Q: The target is a FlgN family protein from Lachnoclostridium: MEKNETIKTYLCALIISLEKKEQVLIKLISITKKQKIALEAQPPNLEEFKLEVSNKEVLIKEINELDIQFESLFHKVKAYVPDVATDYALEIKKMQEMVPRVVELGVTLRGLEQQNKMKLELISTTRAKEVVNVKKSSKSVAECYRAIHNLKDNKTWLDQKK

The starting minibinder is: MFLEILREIRRIQREGRRAGDLELMREAQEQYVELWKKVTPMAGYAYDLLIAATAGDNGESFEEVLDEQFKIAEKHPEELDEILREN

In silico complex, binder last:
Amino acid sequence: MEKNETIKTYLCALIISLEKKEQVLIKLISITKKQKIALEAQPPNLEEFKLEVSNKEVLIKEINELDIQFESLFHKVKAYVPDVATDYALEIKKMQEMVPRVVELGVTLRGLEQQNKMKLELISTTRAKEVVNVKKSSKSVAECYRAIHNLKDNKTWLDQKK
Amino acid sequence: MFLEILREIRRIQREGRRAGDLELMREAQEQYVELWKKVTPMAGYAYDLLIAATAGDNGESFEEVLDEQFKIAEKHPEELDEILREN
């Protein structure tokens, strides 16, 4: 009796985690599309692009926490797998329907982020060439370096000083 | 890459089901779970649970999962290949 209520509680928590992850991924896709539009502007709108970085970092952190929670709950439910088959078929079917949707959203987001990363790298390369020419006009290398550092993964670009 | 791996998993599963070979089907299912753990661990864990919960249906539920995943994989082949290379 109590074990069955605990298993159902864990399965419901897994489903809630998937629902939350789906909603966060939808928000991330929307924000990333706004960033794509900003990078496609003439000239590229880096101010608008940067505005969304903090918001995305918060949402990515939420996804990471949901994934950790999901793994923990999975291990608790897996121990009772022989008892889950027919007793929890509705919960299992719901997860079966949700997982492909969450997977496709994640893959879609990854493709958009790769496109934006490639565009940012092109923009940074163009600005680096402009800084070389401007050195004779007294602009500082530090300003060019800061523009390059406005790319994603703010902490990891400090590690690249090897 | 990803699609080639998924096709091989489906081939092994279908051969096991046709022959009544439970061990061959289990091998396909394990390879599927491990593939998704590399892409996104949450999906790997979710599919592991689904497969365990439907083990008694002679692989029918798993083949439905495979068919749905092929639809997604065929729409996003470059993204899935890139994720796999990174992991």
């Amino acid at each position: 009796m109590e074990k069955n209520e605990t298993i159902k509680t864990y399965l419901c928590a897994l489903i809630i985690s998937l629902e939350k992850k789906e909603q966060v991924l939808i928000k991330l896709i929307s924000i990333t599309k706004k960033q794509k539009i900003a990078l496609e502007a003439q000239p590229p709108n880096l101010e608008e692009f940067k505005l969304e970085v903090s918001n995305k970092e918060v949402l990515i952190k939420e996804i990471n926490e949901l994934d950790i929670q999901f793994e923990s709950l999975f291990h608790k439910v897996k121990a009772y797998v022989p008892d889950v088959a027919t007793d929890y078929a509705l919960e299992i079917k719901k997860m079966q329907e949700m997982v492909p949707r969450v997977v496709e959203l994640g893959v879609t987001l990854r493709g958009l982020e790769q496109q934006n990363k490639m565009k940012l790298e092109l923009i940074s390369t163009t600005r680096a060439k402009e800084v070389v020419n401007v050195k004779k006009s007294s602009k500082s290398v530090a300003e060019c370096y800061r523009a390059i550092h406005n790319l994603k993964d703010n902490k990891t670009w400090l590690d690249q000083k090897k | 890459m990803f699609l080639e791996i998924l096709r091989e998993i489906r081939r092994i599963q279908r051969e096991g089901r046709r022959a009544g070979d439970l061990e061959l089907m289990r091998e396909a299912q394990e390879q599927y779970v491990e593939l998704w753990k590399k892409v996104t661990p949450m999906a790997g864990y979710a599919y592991d649970l689904l497969i365990a919960a439907t083990a008694g249906d002679n692989g029918e539920s798993f083949e439905e999962v495979l068919d749905e995943q092929f639809k997604i994989a065929e729409k996003h082949p470059e993204e899935l290949d890139e994720i796999l290379r990174e992991n």

All structures and outcomes here come from predictions, not from measurements.

Binder Leu50 rests on target Gln96, and binder Glu86 forms a salt bridge with target Arg110. Evaluate Leu50 to Lys with Glu86 to Ile: a better, worse or equivalent binder?

A: A far worse predicted binder. Lys50 touches target Ile92 and Gln96, Ile86 only grazes Arg110, and binder Ala53 loses Ile92. A charge in greasy surroundings and the broken bridge could both contribute. The start remains the incumbent, the design on which the next mutations are made.

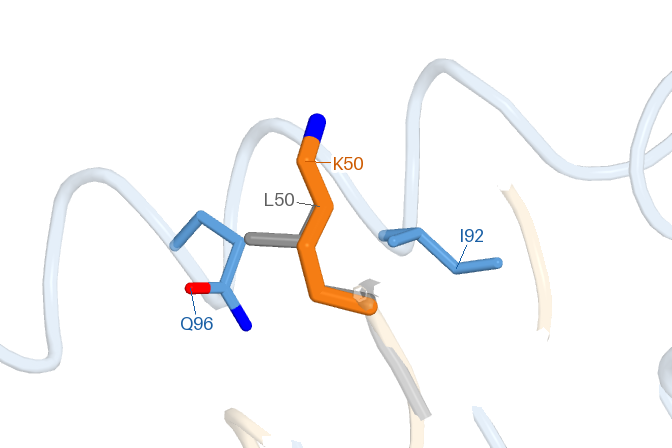
Leu50 to Lys beside target Ile92 and Gln96, with the old side chain gray, the new orange and target residues blue. Dashes in these pictures mark polar contacts in a single prediction; the text goes by what most predictions agree on, which may be fewer bonds.

Q: Binder Thr40 brushes target Lys21, and Ile83 lies against target Arg110. What affinity change is expected from Thr40 to Val with Ile83 to Glu?

A: A large predicted decrease. The design cannot be placed reliably on the target, so no contacts show which mutation is responsible.

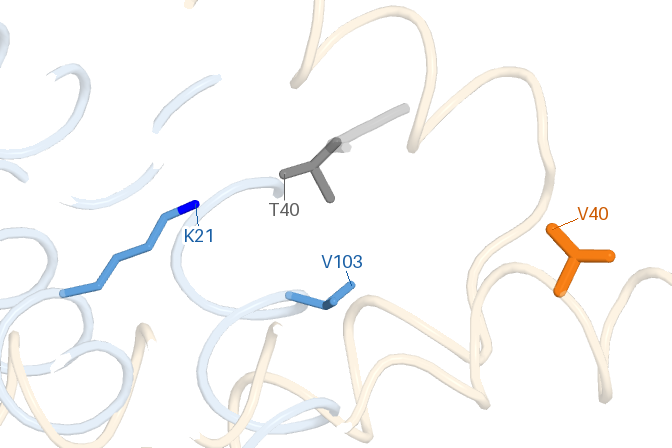
Thr40 to Val, overlaid on the incumbent's pose, with target Lys21 and Val103.

Q: Binder Gln69 skims target Pro100 and Val103, while His76 hydrogen-bonds to target Glu104 and touches Val107. Up, down or flat for Gln69 to Met with His76 to Arg?

A: Predicted binding is flat. Met69 settles on target Val103, and Arg76 keeps Val107 while hydrogen-bonding to target Thr108. These gains may offset the lost Glu104 bond.

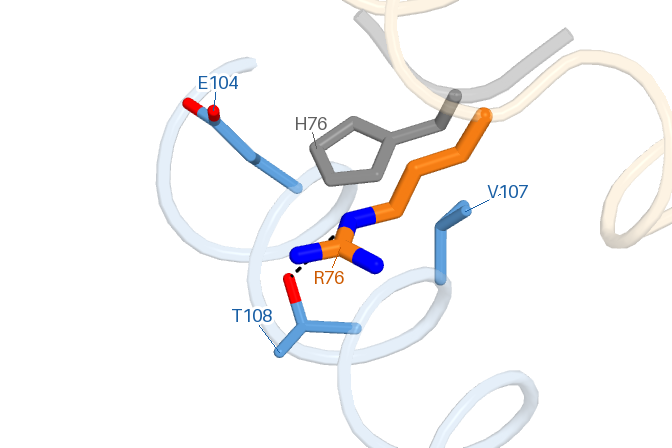
His76 to Arg with target Glu104, Val107 and Thr108.

Q: In the binder's third helix, Tyr45 contacts target Phe70, Glu71 and Phe74, hydrogen-bonding to Glu71, while Ala52 hardly reaches target Lys78 and Val81. Does Tyr45 to His with Ala52 to Met weaken or strengthen binding?

A: It weakens modelled binding. Met52 reaches target Phe74, Lys78 and Val81, and His45 keeps its neighbours but loses the hydrogen bond. The shorter side chain may be at fault, though neither mutation is isolated.

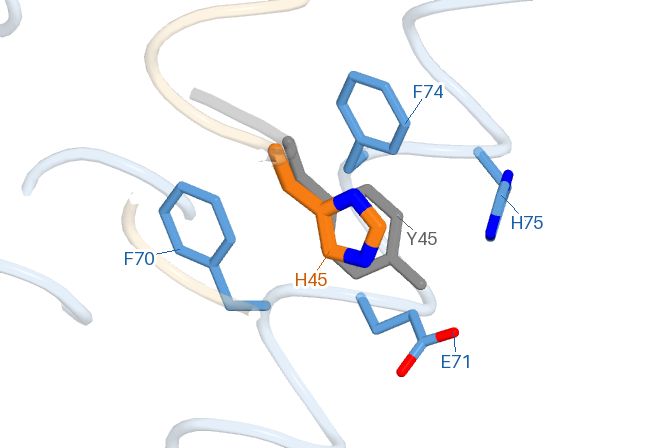
Tyr45 to His with target Phe70, Glu71 and Phe74.

Q: Evaluate Thr40 to Asp, at the binder loop position that brushes target Lys21: better, worse or equivalent?

A: A better predicted binder, and the new incumbent. Asp40 forms a salt bridge with Lys21, and binder Met42 gains target Ser17 and Leu66. Attraction to the lysine apparently outweighs repulsion from nearby target Asp67.

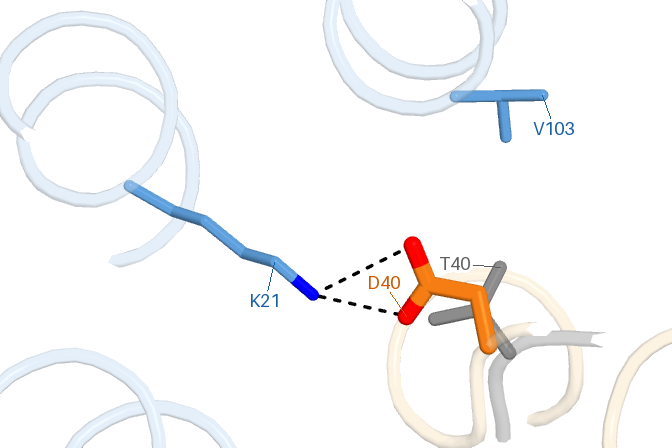
Thr40 to Asp with target Lys21 and Val103.

Q: Ile72, in the binder's fourth helix, sits against target Pro100 and Glu104, and Glu79, in the fifth, against target Val107 and Gly111. What is the expected affinity change for Ile72 to Ala with Glu79 to Arg?

A: A computed decrease. Arg79 keeps the same partners, but Ala72 makes no lasting contact and binder Lys75 loses its bridge to Glu104. Lost isoleucine packing is a plausible cause, although the charge reversal may contribute.

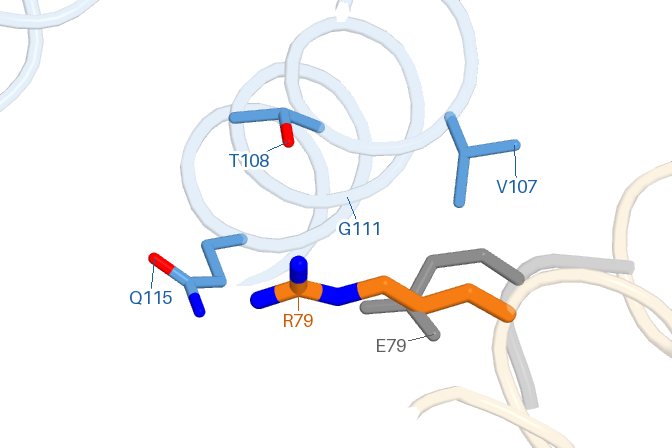
Glu79 to Arg with target Val107 and Gly111.

Q: Binder Ala53 touches target Ile92, and Ile83 meets target Arg110. Up, down or flat for Ala53 to Tyr with Ile83 to Tyr?

A: Flat, by prediction. Tyr53 spreads over target Ile7, Val77, Pro82, Tyr88 and Ile92, hydrogen-bonding to the backbone of Val77 and Tyr80, while Tyr83 keeps Arg110. Binder Leu49 and Leu50 lose target Val81 and Met95 respectively, perhaps cancelling the gain.

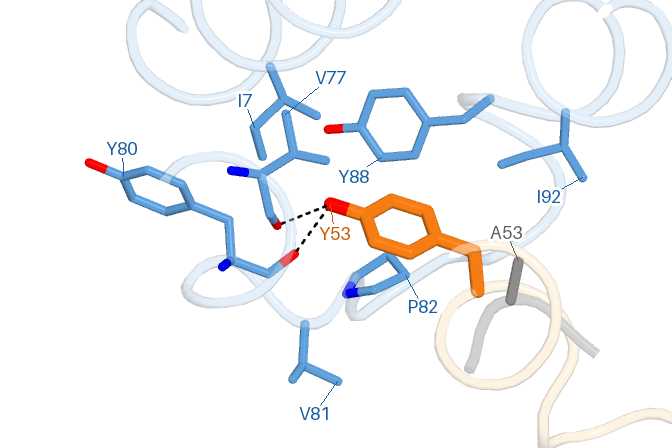
Ala53 to Tyr with target Ile7, Val77, Tyr80, Tyr88 and Ile92.

Q: Binder Asp48 touches target Phe74 and pairs with Lys78, while His76 engages target Glu104 and Val107. Does Asp48 to Tyr with His76 to Asn weaken or strengthen binding?

A: Predicted binding weakens. Tyr48 lies against Phe74 and Lys78 without a salt bridge, and Asn76 retains only Val107. Either lost polar link could contribute to the drop.

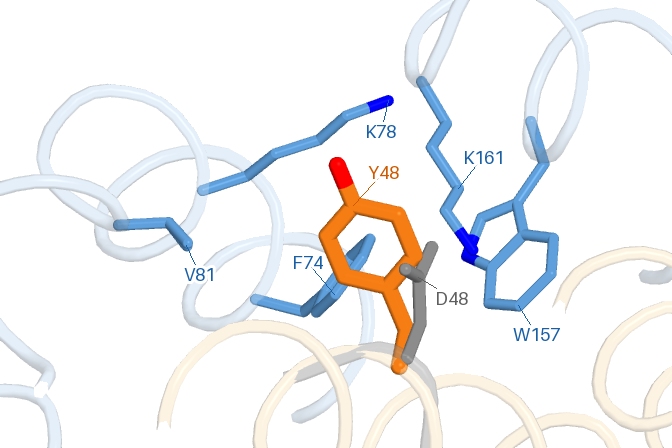
Asp48 to Tyr with target Phe74 and Lys78, the incumbent overlaid on the new pose.

Q: The incumbent still has Ala53 against target Ile92. Is Ala53 to Thr better, worse or equivalent?

A: Equivalent, in the prediction. Thr53 keeps Ile92 and adds target Val84 and Ala85, while the contact with target Val81 passes from binder Leu49 to Ala52. A small, partly polar side chain may bury too little extra surface to matter.

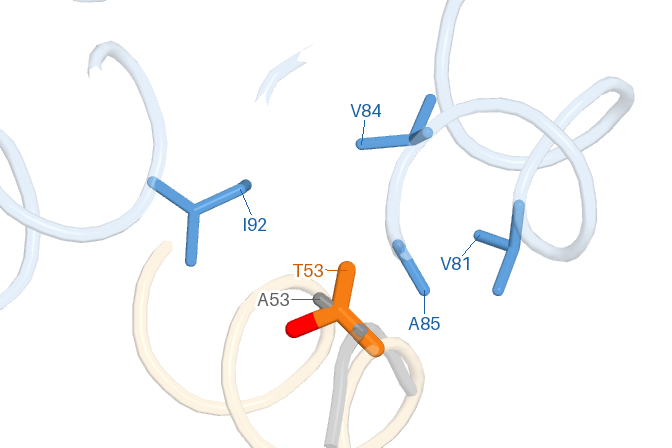
Ala53 to Thr with target Val84, Ala85 and Ile92.

Q: Binder Leu49 nestles among target Phe74, Lys78, Val81 and Met95. What affinity change is expected for Leu49 to Arg?

A: A predicted decrease. Arg49 trades target Met95 for Val77 and keeps the rest. A positive charge probably suits this mostly hydrophobic patch poorly, especially beside a lysine.

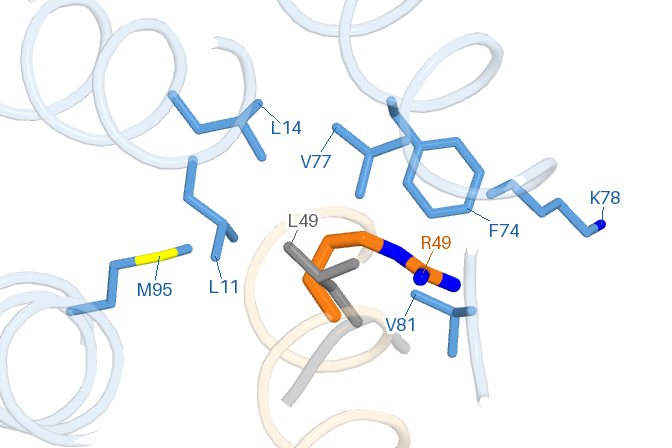
Leu49 to Arg with target Phe74, Val77, Lys78, Val81 and Met95.

Q: Binder Lys75 makes a salt bridge with target Glu104. Does Lys75 to Asp send binding up or down, or leave it flat?

A: Computed binding stays flat. Asp75 puts a like charge near Glu104, and binder Leu49 loses target Val81. The contacts do not explain this tolerance, though water may screen the charges.

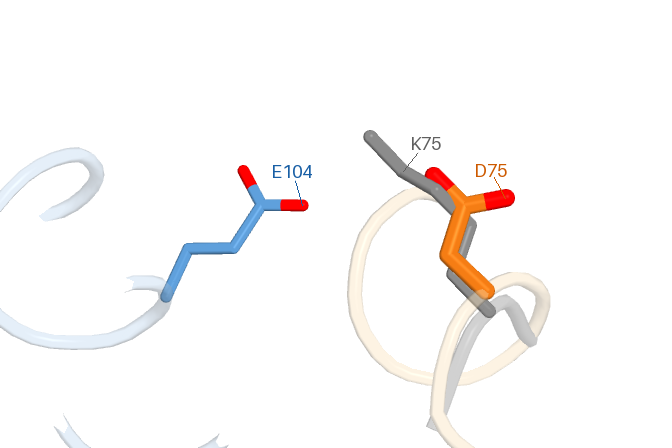
Lys75 to Asp with target Glu104.

Q: Binder Ala53 meets target Ile92, whereas Val65, in the binder's fourth helix, has no consistent partner on the target. Does Ala53 to Leu with Val65 to Met weaken or strengthen binding?

A: It strengthens predicted binding, and both mutations join Asp40 in the incumbent. Leu53 covers target Val81 and Ile92, binder Leu49 gives up target Val81 and Met95, and Met65 makes no regular contact. Leucine may fit this hydrophobic patch more neatly than threonine or tyrosine, but an indirect effect of Met65 cannot be excluded.

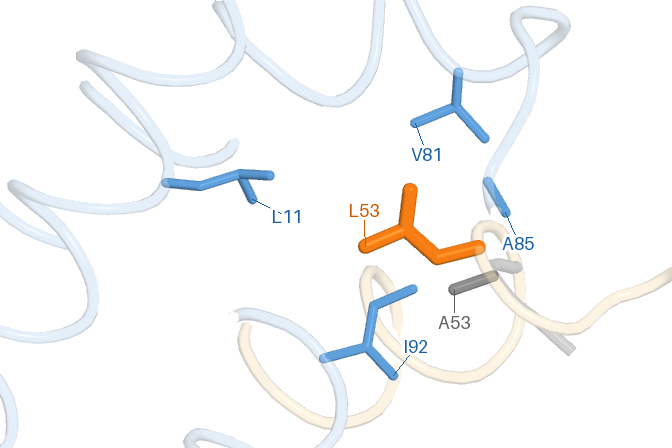
Ala53 to Leu with target Leu11, Val81, Ala85 and Ile92.

Q: Binder Glu68 leans on target Pro100. Evaluate Glu68 to Lys: better, worse or equivalent?

A: The design is modelled as equivalent. Lys68 still touches Pro100, probably through the hydrocarbon stem that both side chains share, so the sign of the charge seems unimportant.

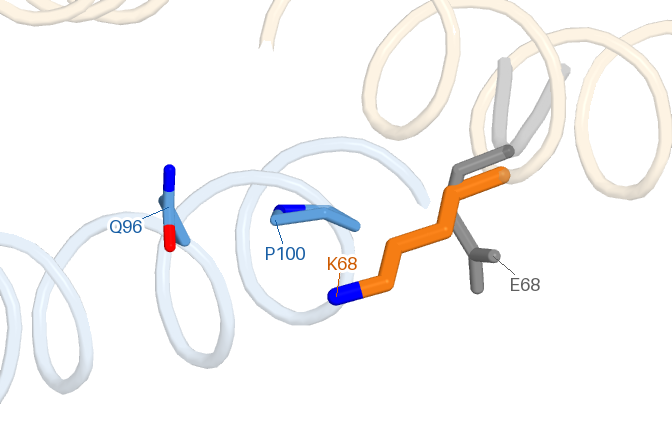
Glu68 to Lys with target Gln96 and Pro100.

Q: With binder Glu68 on target Pro100 and Lys75 paired with target Glu104, what affinity change is expected from Glu68 to Phe with Lys75 to Tyr?

A: A decrease is predicted. Phe68 stays on Pro100, while Tyr75 finds no stable partner. Losing the bridge is tolerated with Asp75, so that alone is an unlikely cause. One or both bulky rings may fit poorly, but the contacts leave this open.

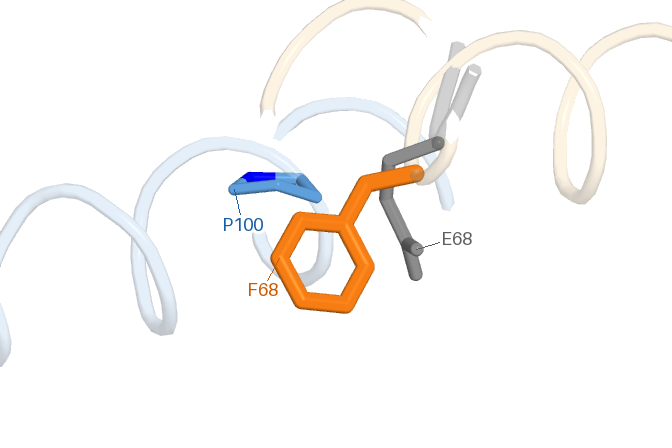
Glu68 to Phe with target Pro100.

Q: Trp36, in the binder's second helix, rests on target Val103, and Asp48 engages target Phe74 and Lys78. Up, down or flat for Trp36 to Met with Asp48 to Glu?

A: Modelled binding goes up, and this design becomes the incumbent. Met36 keeps Val103, and Glu48 keeps both Phe74 and the Lys78 salt bridge. Binder Ile72 gains Val103, while binder Glu68 leaves target Pro100. A slimmer methionine might let the helices settle, or a longer acid might reach the lysine more comfortably, but the two effects cannot be separated.

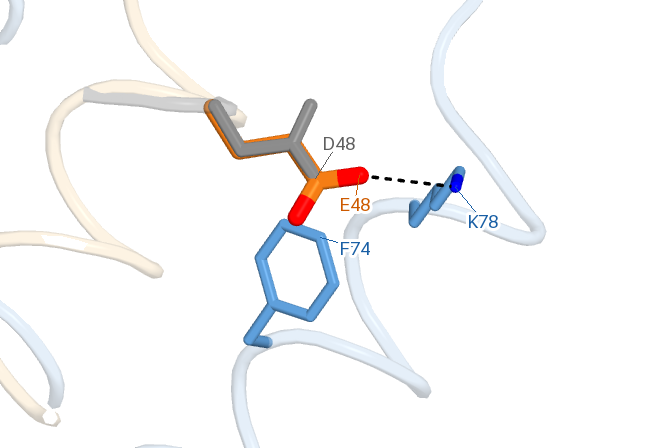
Asp48 to Glu with target Phe74 and Lys78.

Q: Binder Tyr32 makes no persistent contact with the target, while Leu50 now lies on target Ile92, Met95 and Gln96. Does Tyr32 to Phe with Leu50 to Ile weaken or strengthen binding?

A: Neither; predicted binding is steady. Phe32 remains uninvolved, and Ile50 keeps Met95 and Gln96 but loses Ile92, with a few contacts gained and lost elsewhere. Both mutations largely preserve size and hydrophobic character, which may be why they are tolerated.

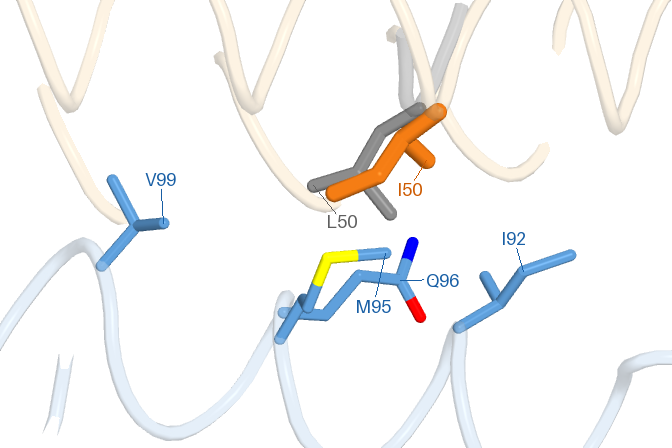
Leu50 to Ile with target Ile92, Met95, Gln96 and Val99.

Q: Binder Met42 is surrounded by target Ser17, Leu18, Lys21, Leu66, Asp67 and Phe70, and Leu50 by target Ile92, Met95 and Gln96. Evaluate Met42 to Leu with Leu50 to Ser: better, worse or equivalent?

A: It is computed to bind far worse. Leu42 retains only Leu18, Lys21 and Phe70, and Ser50 only Gln96. Among other shifts, binder His76 loses its hydrogen bond to target Glu104. Branched leucine may lack methionine's reach, and small, polar serine probably leaves hydrophobic surface uncovered. Either could account for much of the loss.

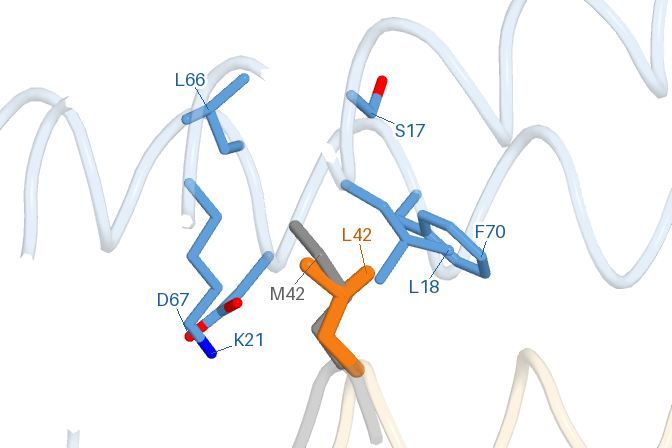
Met42 to Leu with target Ser17, Leu18, Lys21, Leu66, Asp67 and Phe70.

Q: Which design ranks highest overall?

A: The one carrying Trp36 to Met, Thr40 to Asp, Asp48 to Glu, Ala53 to Leu and Val65 to Met. It is predicted to bind far better than the start, with a confidently modelled interface. Its sequence is: MFLEILREIRRIQREGRRAGDLELMREAQEQYVELMKKVDPMAGYAYELLIALTAGDNGESFEEMLDEQFKIAEKHPEELDEILREN

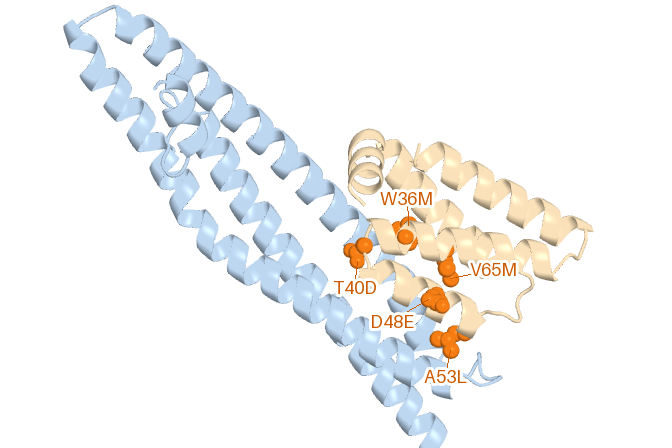
The whole final complex, with the target pale blue, the binder pale orange and the side chains that differ from the start as orange spheres.

Q: What does this target want from a binder?

A: The predictions favor a largely hydrophobic face on the binder's third helix. Flexible Met42 reaches target Leu18, Leu66 and Phe70, Tyr45 combines aromatic packing with a hydrogen bond to target Glu71, and Leu49, Leu50 and Leu53 cover target Phe74, Val77, Val81, Ile92 and Met95. Binder Met36 and Ile72 extend the packing to target Val103.

Around that face, they favor acids at binder positions 40 and 48, opposite target Lys21 and Lys78, while a charge reversal at either 68 or 75 matters little. They disfavor a positive charge at binder position 49. Less certainly, since these mutations come in pairs, they argue against polar or charged side chains at 50, shorter ones at 42, 45 or 72, an acid at 83, and aromatic rings at both 68 and 75.